A tyrosine lies on one of the strands of this binding site, offering a partner both an aromatic ring to lean against and a hydroxyl to hydrogen-bond with. Around it are aliphatic side chains and several charged ones. The target is a Katanobacteria protein, or possibly one domain of it, annotated as containing the N-terminal domain of the ATP synthase F1 delta/epsilon subunit.

Target sequence: MPSPNSTDLLKVHVRNRSRTLFEGDAVSVTSLNNTGVFDVLAQHANFITLINKYITIKKPDLKIETIEIEKGVLRVIENKVDIYLEINPT

The starting design is a helical minibinder of 78 residues: SREELKEEAKDVFVEIVQEAEGKGISMANKKQFLDDLAKSSSGILLAIDFAEDTFGKEEKLKKLVKRFAKLMTEYKNQ

In silico complex, binder last:
């Protein structure tokens, strides 16, 4: 069985203006936008969306990390997922 | 007026995104993007940071991104 290559992983960076909340490899990222729940996998088309409620990151060891959020922006360019979170919404 | 600043910022942002779509980046709800973020000072700052990081390095977009950031900053301060 051939091993999956590095193009099967996302590089994920979750931050707000103050700090990084997550940085690492992922198999998938799941969140919520105005059309509902959506998944980002490797080889996803380049895309930008507002997100809310939560981010779920499935790591290469298949462990799950969930970050509760209020509002953010998710950007996918190639296999890089960058997430910008609002800090202190008022 | 404050509403005029926001509407001009939206028009500039749509222009930025349209240029980026020619390079293969799609964006859901680009017309409504600022309506949701501009409800708070933190959302406005997020929009500025996002636009500068995403589009501000492209030479042909730098002027538009600077204008967007200026309009949004003025909007935040009113």
């Amino acid at each position: 069985m051939p091993s999956p290559n590095s193009t099967d992983l996302l590089k994920v960076h979750v931050r707000n203006r103050s700090r990084t909340l997550f940085e690492g490899d992922a198999v998938s990222v799941t969140s919520l936008n105005n059309t509902g729940v959506f998944d980002v996998l490797a080889q996803h088309a380049n895309f930008i969306t507002l997100i809310n409620k939560y981010i779920t990151i499935k790591k290469p060891d298949l462990k799950i990390e969930t970050i509760e959020i209020e509002k953010g922006v998710l950007r996918v360019i190639e296999n890089k997922v960058d997430i910008y979170l609002e800090i202190n919404p008022t | 007026s404050r509403e005029e600043l926001k509407e001009e910022a939206k028009d500039v942002f749509v222009e930025i995104v349209q240029e980026a779509e020619g390079k293969g980046i799609s964006m859901a709800n680009k017309k409504q993007f600022l309506d949701d973020l501009a409800k708070s000072s933190s959302g406005i700052l997020l929009a500025i940071d996002f636009a500068e990081d995403t589009f501000g390095k492209e030479e042909k977009l730098k002027k538009l991104v600077k204008r967007f950031a200026k309009l949004m900053t003025e909007y935040k301060n009113q």

Every structure and binding outcome described here comes from computation, and none from experiment.

The tyrosine is target Y84, and the binder's third helix lies across it with L46, F50 and D53. On that helix, D49 pairs with target R17 and T54 meets target R75. The second helix brings F33 and L37 to target L50, while the loop from I25 to M27 runs alongside target N46 and I48. Each mutant carries one substitution in the binder and is compared with the parent, the best design up to that point.

The A38M mutant is predicted to bind about as tightly as the parent. Neither alanine nor methionine at this loop position keeps a steady contact with the target. There are small rearrangements nearby, with L37 trading target K71 for target V73 and F33 reaching target I48, but they bring no net advantage.

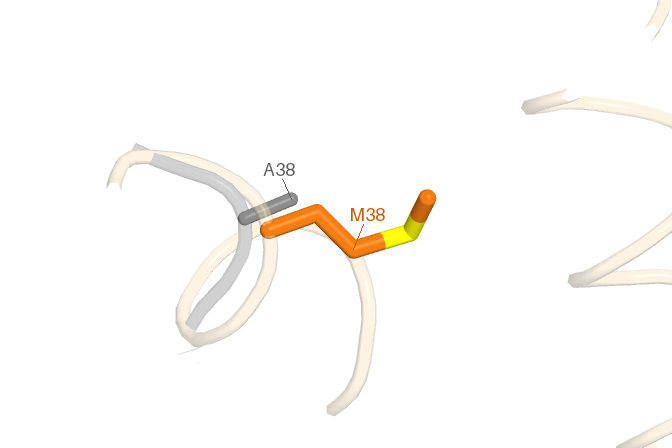
A38M, with no target residue near enough to draw; close-ups show the old side chain in gray, the new one in orange and target residues in blue. The close-ups each come from a single predicted structure, whose polar contacts are dashed; the text follows the consensus of the predictions, so the two can differ.

S26K comes out level in the prediction. The loop serine bonds through its backbone to the backbones of target N46 and I48, and makes a further hydrogen bond to the N46 main chain. Lysine loses that extra bond but keeps the backbone pairing, which suggests that the main chain does the useful work here.

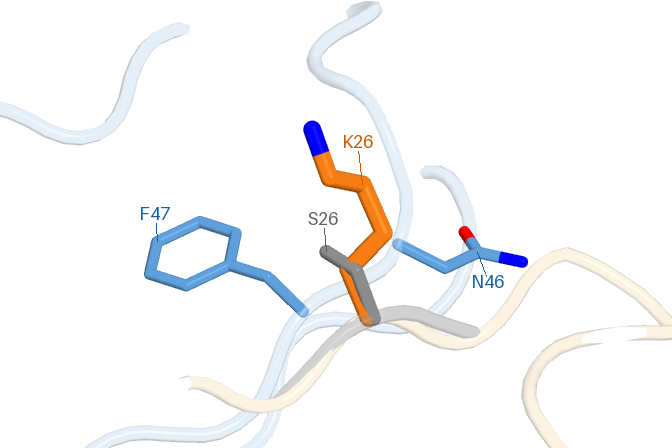
S26K with target N46 and F47.

With D53L, the mutant falls far behind in the prediction. The aspartate on the third helix rests against target Y84 and hydrogen-bonds to it. Leucine has a similar branched shape but cannot make that bond, a plausible cause of the loss. The mutant has no reliably modelled placement on the target, so its contacts cannot be examined.

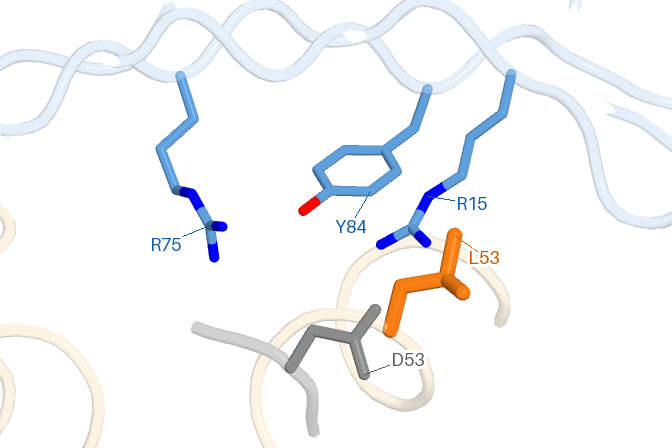
D53L with target R15, R75 and Y84.

L46R is predicted to bind far more weakly. This third-helix leucine nestles among target V73, Y84, L85 and E86, and with arginine the model cannot settle on a binding arrangement. A long, charged side chain is probably hard to accommodate in this largely nonpolar spot, even with a glutamate at its edge.

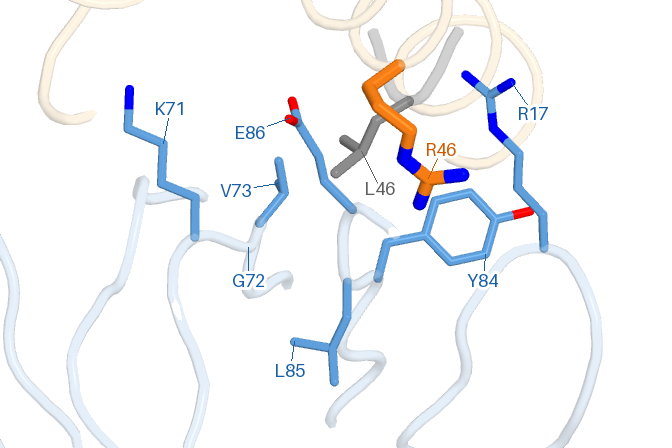
L46R among target R17, V73, Y84, L85 and E86.

The F33W mutant comes out behind in the prediction. From the second helix, phenylalanine lies against target L50 and V73, and tryptophan touches the same residues. The contacts therefore do not explain the decline, though the larger indole may fit the available space less comfortably.

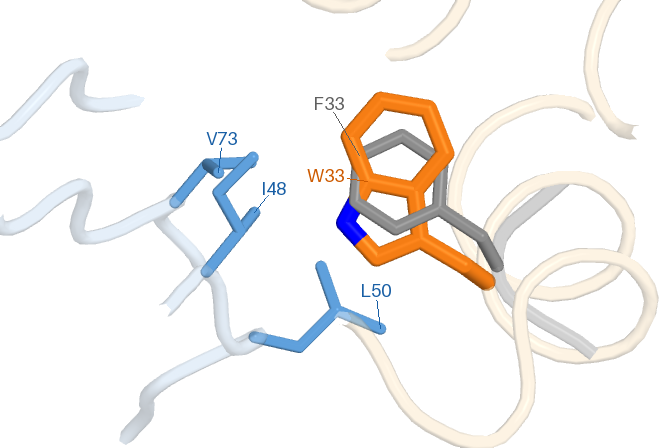
F33W with target I48, L50 and V73.

S26I leaves predicted binding essentially unchanged. Like lysine, isoleucine gives up the serine's extra hydrogen bond to target N46 and preserves the backbone pairing with target N46 and I48. A branched hydrocarbon serves as well as a charged or small polar group, as expected if the side chain matters little.

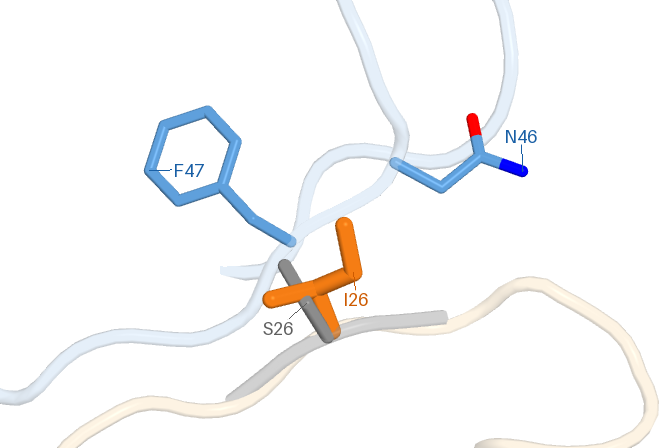
S26I beside target N46 and F47.

For F33P, the prediction is much weaker binding. Where phenylalanine covers target L50 and V73, proline only grazes L50, and binder L37 also loses target K71. A new salt bridge between D53 and target R75 does not compensate. Proline removes the aromatic surface and lacks the amide hydrogen that a helix uses, so lost packing and a disturbed helix may both contribute.

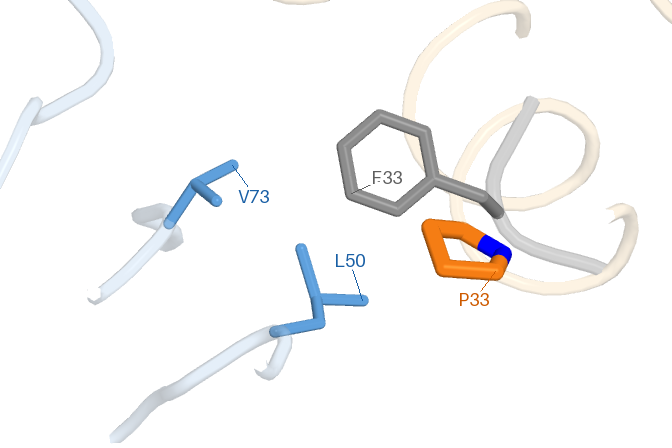
F33P with target L50 and V73.

T54E puts the mutant well behind the parent in the prediction. The third-helix threonine lies against target R75 and hydrogen-bonds to it. Glutamate might seem a natural partner for arginine, yet no dependable complex emerges. One possibility is that the longer, charged side chain has too little room beside the nearby target I48 and I77.

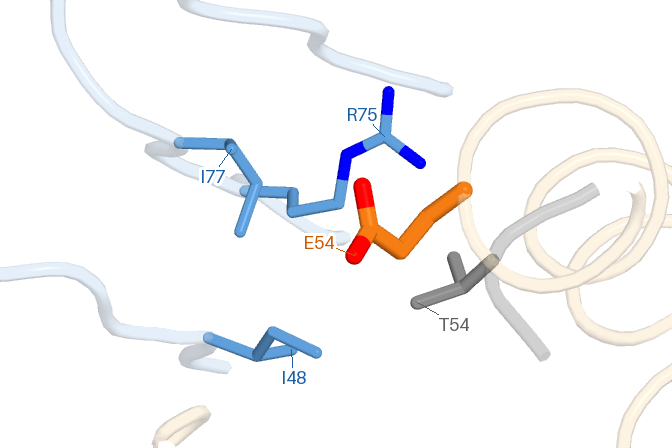
T54E with target I48, R75 and I77.

The M27V mutant is predicted to bind more tightly. Both side chains touch target I48, and the differences lie around them: I25 now meets target N46, A28 meets target T49 and F33 reaches target I48, while S26 loses its extra hydrogen bond. Valine is short and β-branched and favors an extended backbone, so it may let the loop lie closer along the target's strand. This mutant becomes the parent.

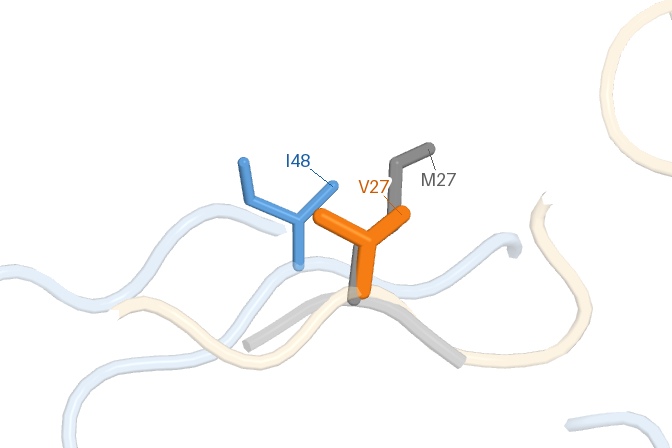
M27V against target I48.

On this new parent, S26Y comes out about even in the prediction. The backbone bonds to target N46 and I48 persist, the new ring leans on target F47, and I25 gains contact with target I77. Even an added aromatic contact makes no clear difference at this position, and the serine stays.

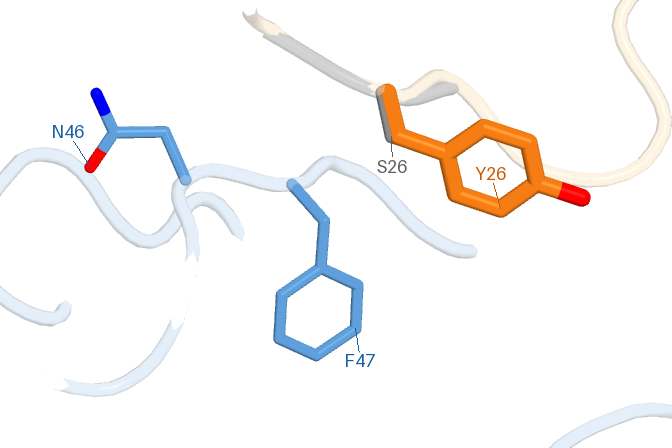
S26Y beside target N46 and F47.

D53L, now made alongside V27, is again predicted to bind far more weakly. The aspartate's hydrogen bond to target Y84 is impossible for leucine, and once more the mutant cannot be placed with confidence. The altered loop evidently does not make up for this change on the third helix.

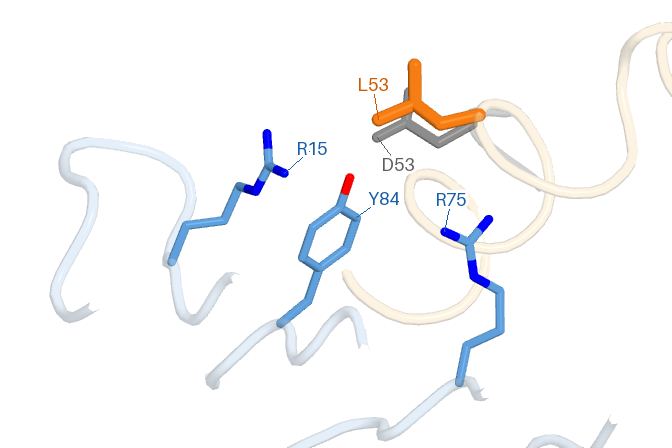
D53L in the V27 background, with target R15, R75 and Y84.

V27P comes out far behind in the prediction. Proline keeps only a glancing contact with target I48. The effect spreads, as S26 loses its backbone bond to target N46, A28 leaves target T49 and L37 leaves target K71. Proline's ring restricts the main chain, probably preventing the close alignment with the strand that methionine permits and valine seems to favor.

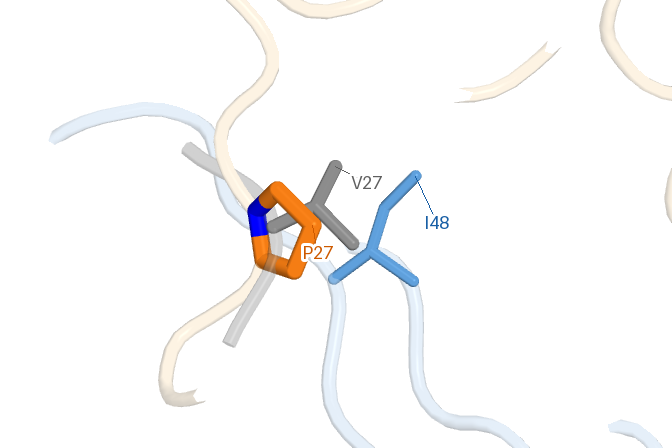
V27P against target I48.

The K39E mutant is predicted to bind much as the parent does. The loop lysine only brushes target K71, whereas glutamate forms a salt bridge with it, and S42 gains a hydrogen bond to the backbone of target I87. An ion pair at the edge of an interface may barely repay the cost of displacing water from its charges. The substitution is not kept.

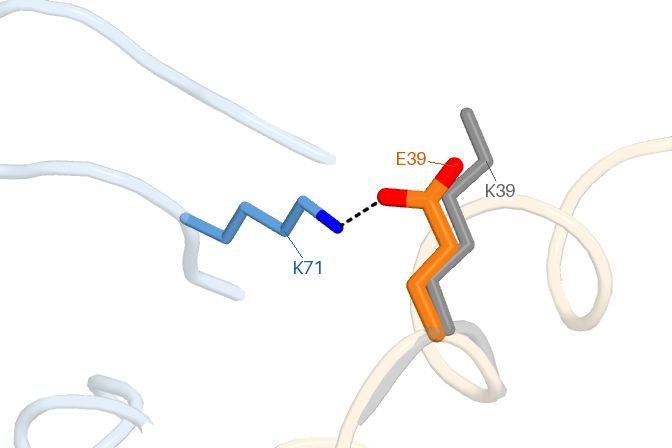
K39E with target K71.

With L37T, the binder is predicted to bind more weakly. In the parent, this second-helix leucine reaches target L50, K71 and V73. The shorter, more polar threonine skims L50 and K71 and misses V73, and binder F33 loses target I48. A new hydrogen bond from N29 to target N34 apparently cannot replace the nonpolar packing.

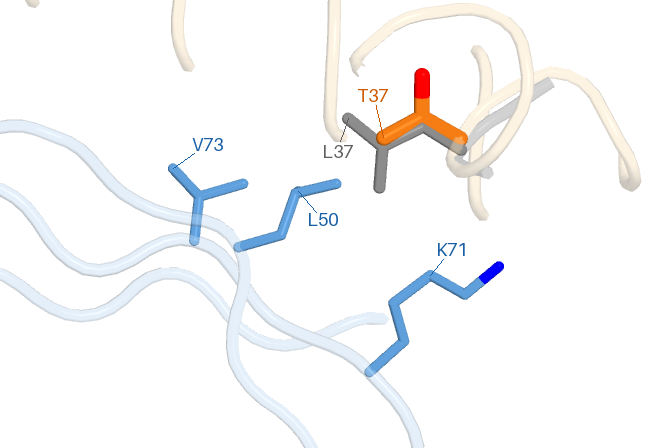
L37T with target L50, K71 and V73.

S42G neither gains nor loses appreciably in the prediction. Near the start of the third helix, the serine touches target E86 and hydrogen-bonds to it, while glycine hardly makes contact. That bond appears dispensable, perhaps because S40 and the backbone of G43 also engage the glutamate.

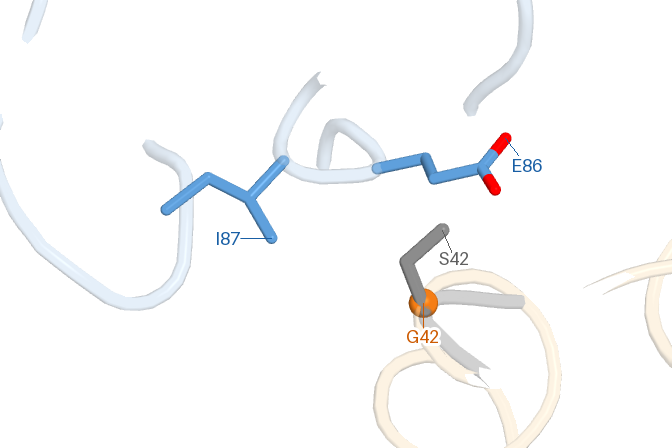
S42G with target E86 and I87.

The V14I mutant comes out ahead in the prediction. The position is on the first helix, and neither valine nor isoleucine has a lasting contact with the target. Elsewhere, I25 gains target I77 and L37 loses target V73. These shifts do not account for the result, although the extra carbon could improve packing within the binder. The parent now carries both M27V and V14I.

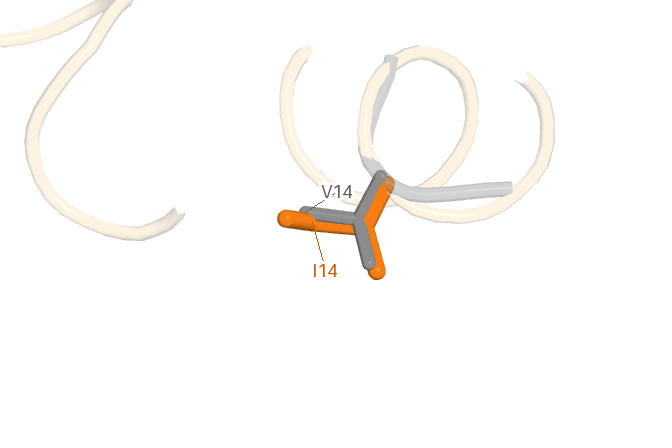
V14I, with no target residue close enough to be drawn.

D53M is predicted to bind much more weakly than this parent. Methionine still lies against target Y84 but lacks the aspartate's hydrogen bond; meanwhile S42 loses target I87 and L46 gains target G72. Taken with the leucine mutants, this suggests that nonpolar contact with the tyrosine is insufficient. The hydrogen bond, the negative charge near target R15 and R75, or both may be what counts.

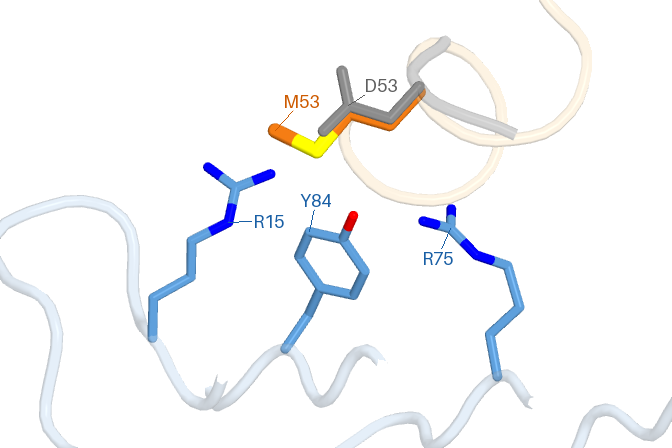
D53M with target R15, R75 and Y84.

L37F leaves the mutant far behind in the prediction. Phenylalanine retains leucine's contacts with target L50 and K71 and adds target G72. However, L46 comes away from target V73, A28 leaves target F47, and N29 exchanges its packing against target N34 for a hydrogen bond. The ring may prop the surfaces apart. With threonine apparently too small and phenylalanine too bulky, leucine seems well matched to the space.

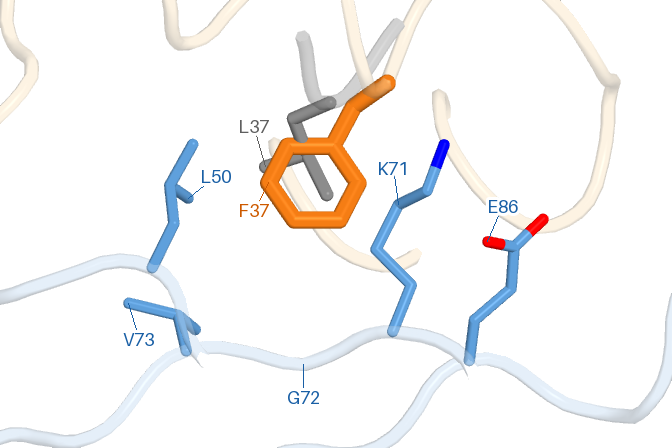
L37F with target L50, K71, G72, V73 and E86.

The best design overall carries V14I and M27V, and is predicted to bind far more tightly than the starting design, with a confidently modelled interface.

Final sequence: SREELKEEAKDVFIEIVQEAEGKGISVANKKQFLDDLAKSSSGILLAIDFAEDTFGKEEKLKKLVKRFAKLMTEYKNQ

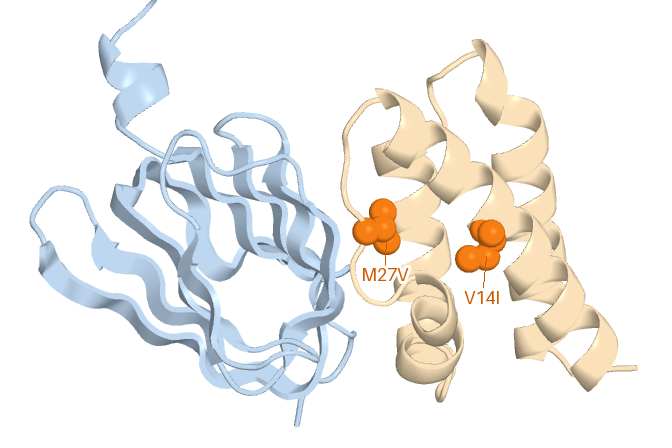
The final complex, with the target in pale blue, the binder in pale orange and the side chains that differ from the start as orange spheres.

For this target, the predictions favor closely fitted nonpolar side chains over the patch formed by target I48, L50, V73 and Y84. That means leucine at binder positions 37 and 46 and phenylalanine at 33. A smaller or larger residue at 37, tryptophan or proline at 33, and arginine at 46 all weaken predicted binding. Beside the patch, the predictions prefer aspartate at 53 to hydrogen-bond with target Y84, and threonine at 54 against target R75. Hydrophobic replacements at 53 and glutamate at 54 are best avoided. F50 in the patch and the D49 salt bridge to target R17 also belong to the modelled interface, although no mutant tests them.

Along target N46 and I48, the predictions favor a loop that pairs backbone to backbone, with a compact valine at binder position 27 and no proline there. The side chain at 26 can vary widely, and changes at 38, 39 and 42 matter little, even when they add a salt bridge or remove a hydrogen bond. Isoleucine is favored at 14, away from the interface, possibly because it supports the fold that presents all these groups to the target.